Side-chain swaps in a minibinder against RsfS

The site on the ribosomal silencing factor RsfS from Desulfobacterales mixes aromatic and aliphatic side chains with charged groups and exposed backbone. A binder must cover the greasy surface without stranding polar groups that would otherwise be solvated by water. All structures and changes in binding described here are computed from modelled interfaces, and none is measured.

Target sequence: MKNDPYPDIDVYLDAVSGKKARDIVALDVRGLTSIADVFIVCGGLSNRQVTAIADHIQITLKKDSGIRPLSVEGKKGGRWVLLDYGDVVIHVFLETERKFYDLEGLWTDAGRIPVKSDESP

Starting binder: SPKAIFEEIGEKMIERMKGMSKEELEKNLAMAEEELEYLEALKDSGPSKHIMAMLRVLIEDYKKLIAQH

Backbone model:
Amino acid sequence: MKNDPYPDIDVYLDAVSGKKARDIVALDVRGLTSIADVFIVCGGLSNRQVTAIADHIQITLKKDSGIRPLSVEGKKGGRWVLLDYGDVVIHVFLETERKFYDLEGLWTDAGRIPVKSDESP
Amino acid sequence: SPKAIFEEIGEKMIERMKGMSKEELEKNLAMAEEELEYLEALKDSGPSKHIMAMLRVLIEDYKKLIAQH
């Protein structure tokens, strides 16, 4: 494997990384499903933190790149927020719900896109 | 769309449950029922309607598989 070319999702990863999102995982689901190219999965410790992470992602993508979601579901509940950006779908979970649904376990064959977090704190 | 995404996730969860023991099915059924109850109790549960629809399908399939054991 010479270079493992991943979809270019840096703008989305930067937005997710810009708040206290936990355990960020990026799954390359091309060839495994037709609904997206990438799933980004992350977590929060409370309903309010999950909602705040989702809000921050939306605000950051809009301000920095003019990118708006096609749809958002679950934000009021703060247990599983789905941000549908088309080729990229972002899942912000309350940690207990993340373990129940185990999306990462549903797509074990997906390539893992490296998530850079090595400079902080 | 959120509907299509949740339908795909639901399908994968149904496939995963076919490999579960009766004990695993019962544990996951209880967790799914608790989650649905929580979402239904929200003052405005409309934003979670596709998640709830998925859970109702999962609960039905958990029950069917448990009955087959």

The binder has 69 residues and three helices. Helix 1 lies across the target's Ile35, Trp80, Leu82, Leu106 and Trp107; helix 2 faces its Arg79 and Phe100; helix 3 meets its Glu73, Trp80 and Tyr101. Each step makes one swap in the working design, initially the starting binder, and is compared with it. Swapped residues belong to the binder, and the partners they contact belong to the target.

1. Phe6 to Tyr leaves predicted binding essentially unchanged. Both rings rest against Glu73, Trp80 and Leu82 from helix 1, so the site appears to tolerate the added hydroxyl without rewarding it. Phe6 stays.

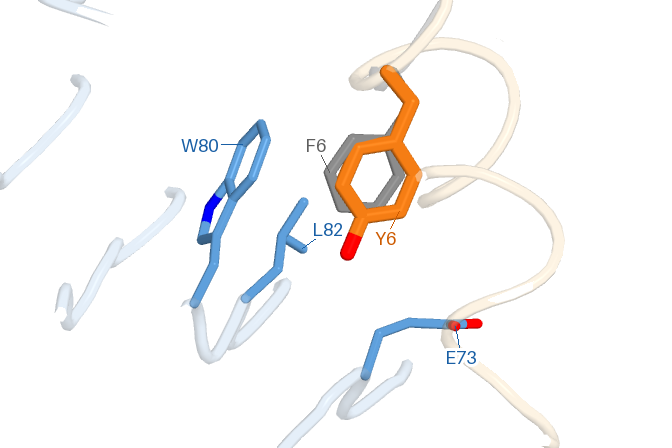
Phe6 to Tyr beside Glu73, Trp80 and Leu82, with the old side chain gray, the new one orange and target residues blue. Throughout, dashed lines are the polar contacts of just the one model drawn; the text counts only contacts that most of the models share.

2. Ile9 to Leu is predicted to impair binding. Leucine keeps this helix 1 position's contacts with Trp80, Leu103 and Trp107, although the binder's Glu8 loses touch with Trp107. The two side chains are isomers, which suggests that shape matters here. Ile9 is retained.

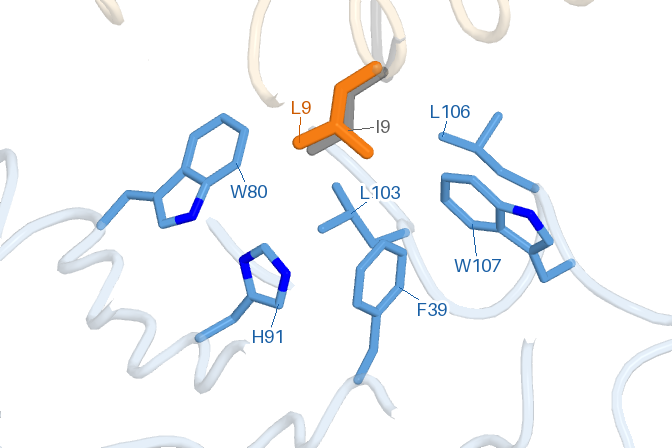
Ile9 to Leu among Trp80, Leu103 and Trp107.

3. Asn28 to Tyr scores about level with the working design. On helix 2, asparagine only grazes Phe100, whereas tyrosine lies against it. Elsewhere, the binder's Glu34 gains a salt bridge to Arg79 and its Ile51 leaves Trp80, so gains and losses may cancel. The swap is dropped.

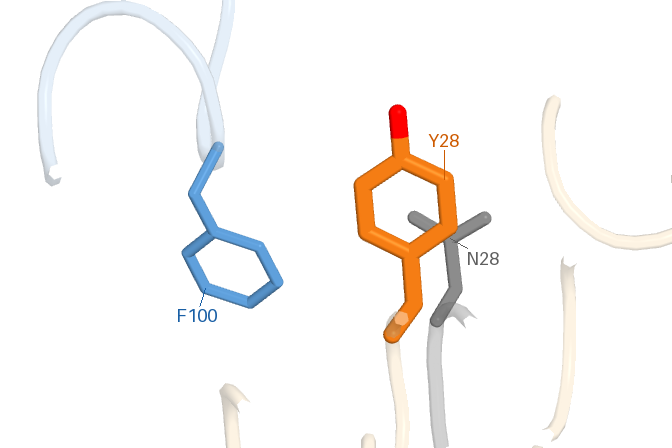
Asn28 to Tyr next to Phe100.

4. Glu8 to Val makes no clear difference to predicted binding. Valine gives up a hydrogen bond from helix 1 to Thr33 but still touches Ile35 and Trp107. That bond seems to be worth little, perhaps because water can replace it. Glu8 remains.

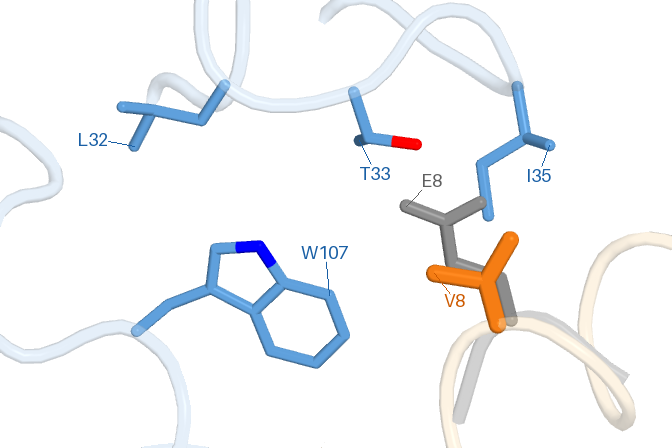
Glu8 to Val near Thr33, Ile35 and Trp107.

5. Tyr38 to Phe is neutral in the prediction and is not adopted. Either ring on helix 2 leans against Arg79, a contact that does not appear to need the hydroxyl.

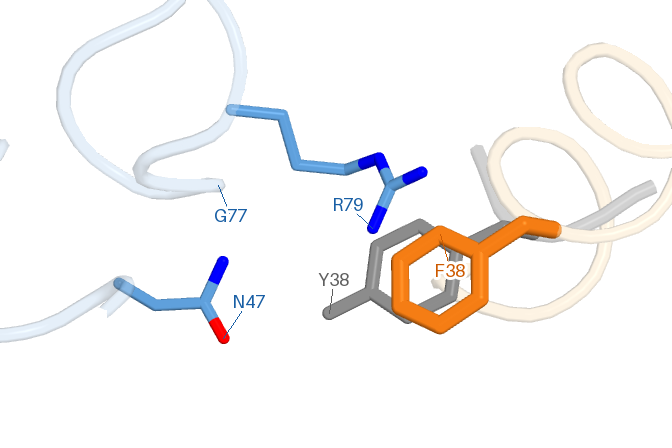
Tyr38 to Phe beside Gly77 and Arg79.

6. Ile51 to Thr scores on a par with the working design. The smaller, more polar residue on helix 3 still meets Trp80, but the backbone hydrogen bond to Glu73 disappears. Neither that bond nor isoleucine's extra carbon seems to contribute much. The swap is set aside.

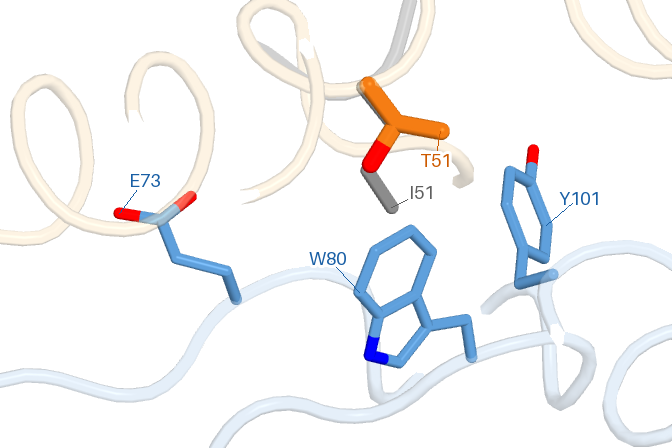
Ile51 to Thr near Glu73, Trp80 and Tyr101.

7. Arg16 to Ile gives a predicted loss. From helix 1, arginine forms a salt bridge with Asp102, donates hydrogen bonds to the backbone of Tyr101 and Asp102, and lies along Leu106. Isoleucine merely brushes Leu106, and the binder's Lys12 also loses its hydrogen bond to that residue's backbone. The lost polar network is the likely cost, and Arg16 stays.

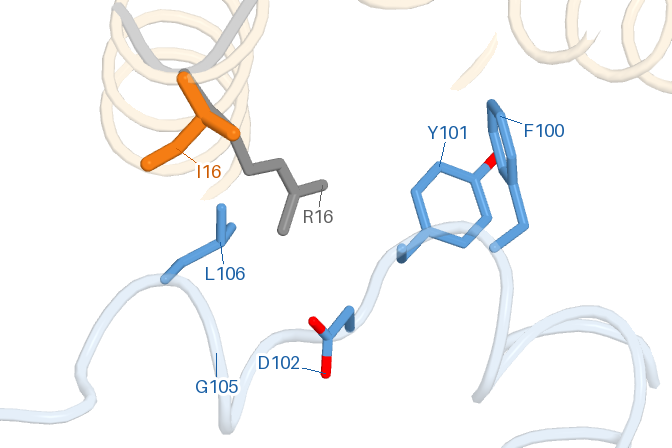
Arg16 to Ile beside Tyr101, Asp102 and Leu106.

8. Ile51 to Ser has no appreciable predicted effect. Like threonine, serine keeps the Trp80 contact and loses the backbone bond to Glu73. The binder's Ser48 now hydrogen-bonds to Glu73, possibly compensating, while its Leu55 leaves Tyr101. The working design is unchanged.

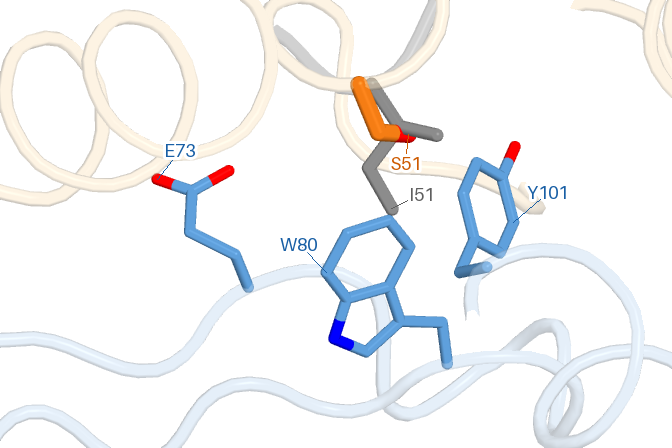
Ile51 to Ser near Glu73, Trp80 and Tyr101.

9. Lys12 to Leu neither raises nor lowers predicted binding noticeably. Leucine on helix 1 cannot hydrogen-bond to the Leu106 backbone as lysine does, yet it still covers Leu106 and Trp107. Nonpolar contact may be all this position needs. Lys12 is kept.

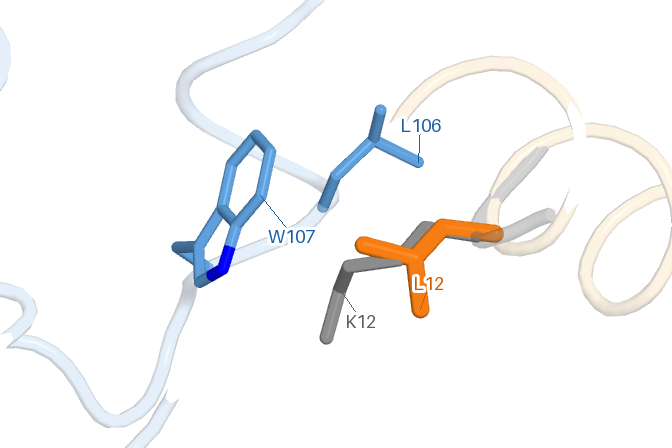
Lys12 to Leu against Leu106 and Trp107.

10. Ile51 to Trp is predicted to boost binding. Where isoleucine's side chain meets only Trp80, the indole also reaches Arg79, Glu97 and Tyr101, and hydrogen-bonds to Tyr101. The binder's Ser48 again engages Glu73 and its Leu55 again leaves Tyr101, but both shifts accompany the neutral serine swap too. The gain therefore probably comes from the large ring filling space that smaller residues leave open. Trp51 enters the working design.

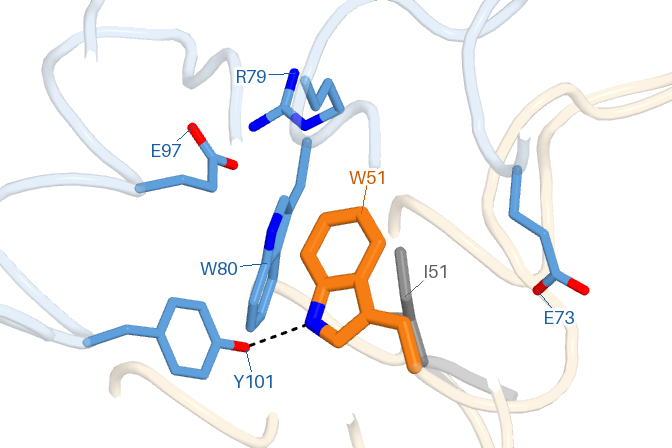
Ile51 to Trp among Arg79, Trp80, Glu97 and Tyr101.

11. Glu35 to Phe produces a large predicted loss. In the working design, this helix 2 glutamate hydrogen-bonds to Tyr101 while sitting close to the like-charged Glu97. Phenylalanine removes that repulsion and touches Glu97 and Phe100, but forfeits the bond. A bulky, nonpolar ring apparently suits this polar spot poorly. Glu35 stays.

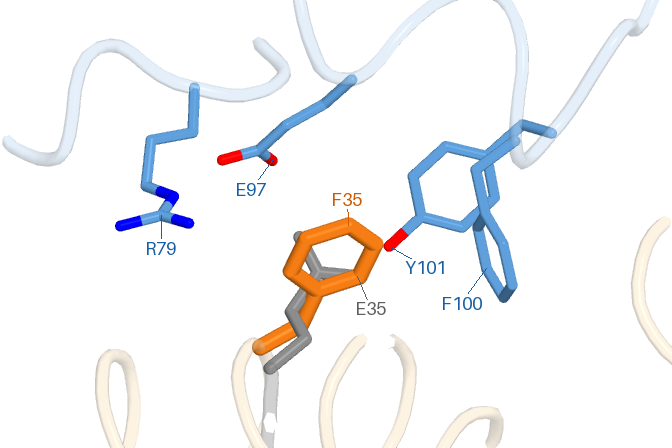
Glu35 to Phe near Arg79, Glu97, Phe100 and Tyr101.

12. Ile9 to Leu, now alongside the binder's Trp51, again scores below the working design and is discarded. Trp80, Leu103 and Trp107 remain in contact, and the binder even adds hydrogen bonds from Ser1 to Asp84 and from Tyr38 to Arg79. The contacts do not explain the loss, though its recurrence supports a preference for isoleucine's branching.

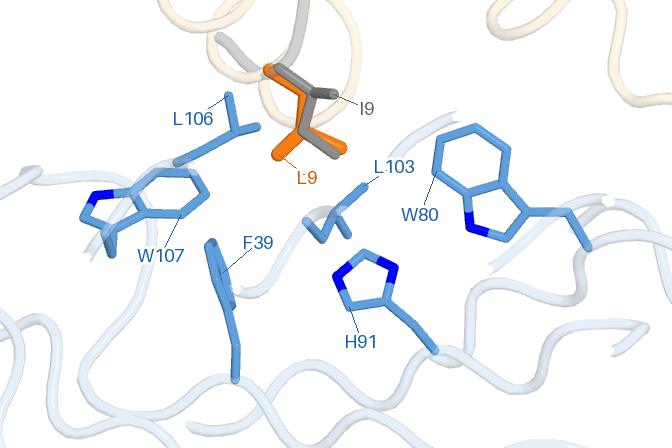
Ile9 to Leu in the Trp51 design, among Trp80, Leu103 and Trp107.

13. Glu8 to Ala leaves the prediction about where it was. Alanine loses Thr33 and Trp107 and touches only Ile35. Together with the valine result, this suggests that position 8 is peripheral to the interface. The swap is not carried forward.

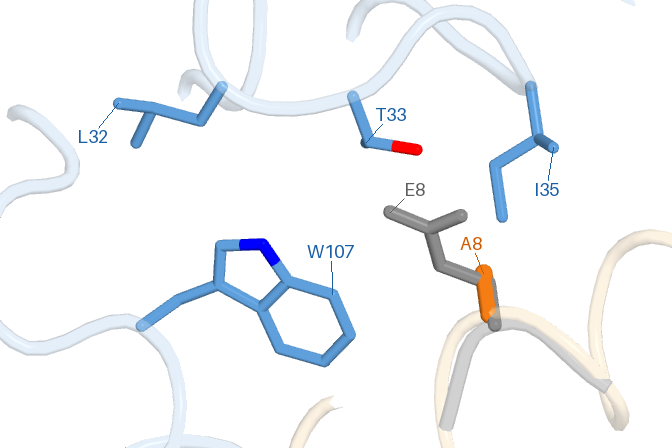
Glu8 to Ala near Thr33, Ile35 and Trp107.

14. Ala4 to Lys brings no real change in predicted binding. Both residues make only glancing contact with Ile35 from helix 1, and the added charge finds no partner. Ala4 remains.

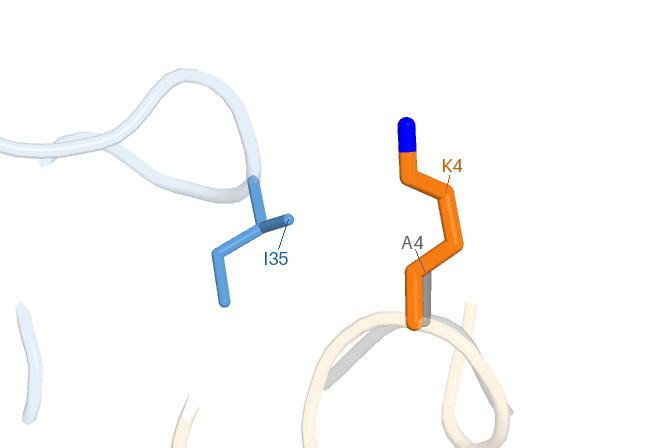
Ala4 to Lys near Ile35.

15. Ile5 to Arg is predicted to diminish binding sharply. On helix 1, isoleucine nestles among Ile35, Leu82, Asp84 and Val89. Arginine holds no consistent contact with the target, and the binder shifts position. This mostly nonpolar patch probably cannot accommodate a long, charged side chain, despite the nearby aspartate. Ile5 is retained.

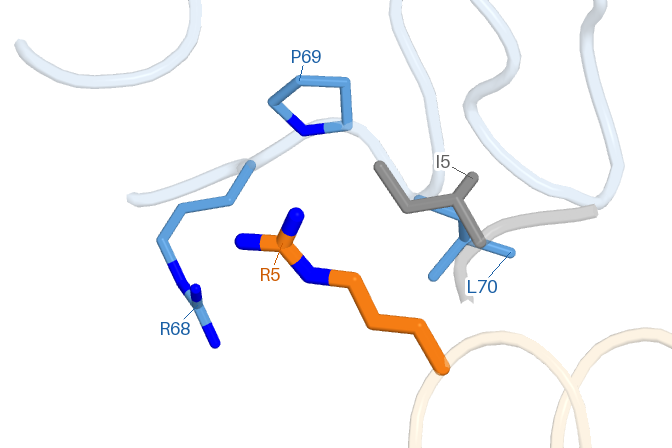
Ile5 to Arg, with the old binder laid onto the new pose, near Arg68, Pro69 and Leu70.

16. Ile9 to Gln scores far below the working design. Isoleucine's contacts with Trp80, Leu103 and Trp107 give way to an uncertain placement of the binder, so no new contacts can be trusted. A polar amide would be costly to bury here, which may explain why it fares worse than leucine. Ile9 stays.

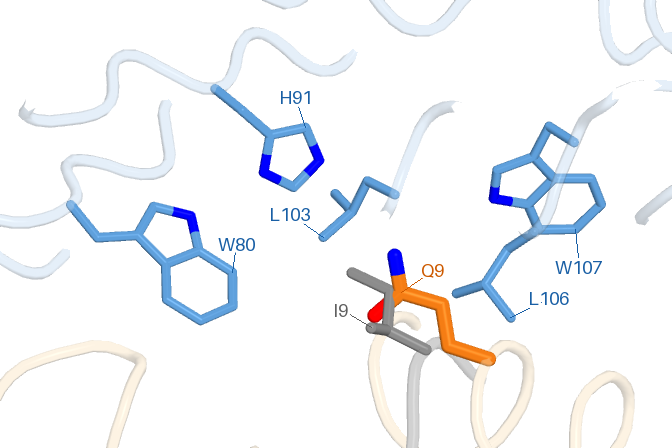
Ile9 to Gln near Trp80, Leu103 and Trp107.

17. Phe6 to Leu causes a steep predicted loss and is rejected. Leucine still touches Trp80 and Leu82, but the binder's Trp51 loses Arg79 and Glu97, and its Ser48 no longer hydrogen-bonds to Glu73. Since tyrosine is tolerated, an aromatic ring here may both cover the target and support neighbouring contacts.

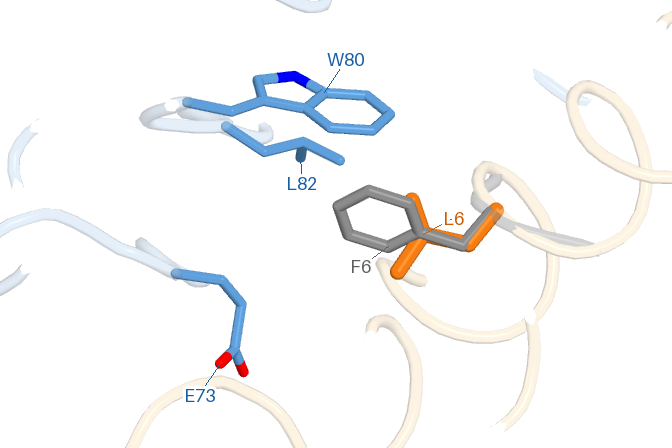
Phe6 to Leu beside Glu73, Trp80 and Leu82.

18. Met13 to Lys is predicted to impair binding severely. Methionine on helix 1 lies against Tyr101 and Leu106. With lysine, the binder docks differently, and the new side chain touches Ser34 and Ala36 and forms salt bridges with Asp37 and Asp87. The charge is probably unwelcome at the original hydrophobic spot, and the new pairings do not make up for it. Met13 is kept.

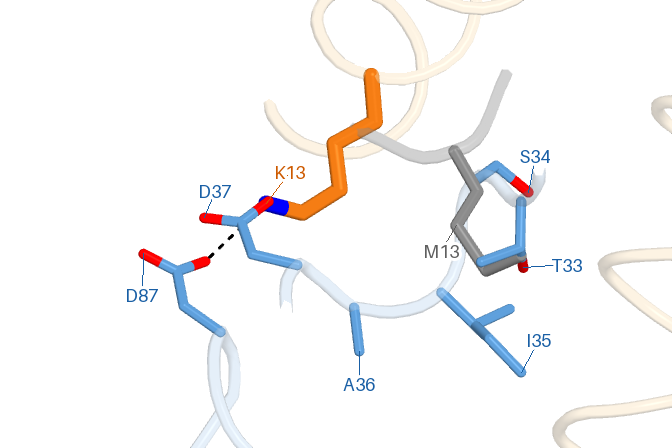
Met13 to Lys, with the old binder laid onto the new pose, near Ser34, Ala36, Asp37 and Asp87.

19. Met31 to Phe yields a predicted gain. From helix 2, methionine touches only Phe100, whereas the ring spans Thr96, Glu97 and Phe100. The binder's Met13 also reaches Phe100, while its Lys12 and Ser48 lose hydrogen bonds. Broader coverage of this target helix plausibly outweighs those losses, and Phe31 joins the working design.

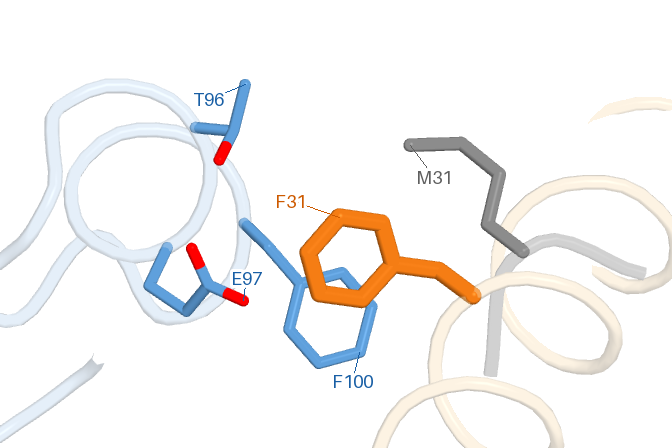
Met31 to Phe against Thr96, Glu97 and Phe100.

The best design carries Ile51 to Trp and Met31 to Phe. It shows a large predicted gain over the start, and its interface is modelled with confidence.

Final binder: SPKAIFEEIGEKMIERMKGMSKEELEKNLAFAEEELEYLEALKDSGPSKHWMAMLRVLIEDYKKLIAQH

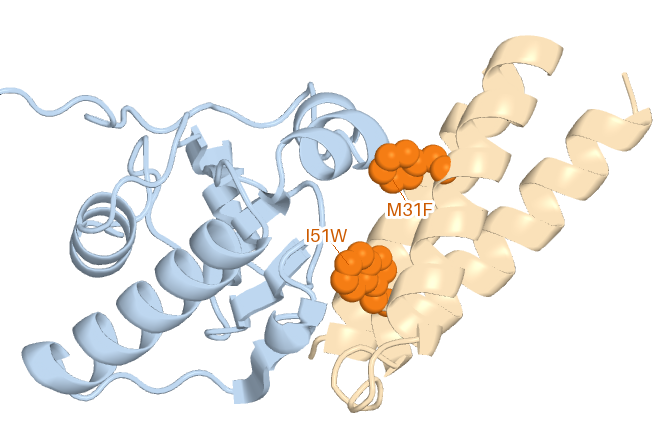
The final complex, with the target pale blue, the binder pale orange and side chains that differ from the start as orange spheres.

The predictions favor a binder with a closely fitted hydrophobic face on helix 1: Ile5 against the target's Ile35, Leu82 and Val89, an aromatic residue at 6 over Trp80 and Leu82, Ile9 among Trp80, Leu103 and Trp107, and Met13 against Tyr101 and Leu106. They reward large rings that extend this coverage, with Trp51 reaching the target's Arg79, Trp80 and Tyr101, and Phe31 covering its Thr96, Glu97 and Phe100. They also favor two polar binder residues: Arg16, paired with Asp102 and nearby backbone, and Glu35, which bonds to Tyr101 and, in the final model, Arg79. Binder positions 4, 8, 12, 28 and 38 tolerate the swaps tried. The changes to avoid, on these predictions, are positive charge at 5 or 13, an amide at 9, leucine at 6 or 9, and nonpolar replacements for Arg16 or Glu35.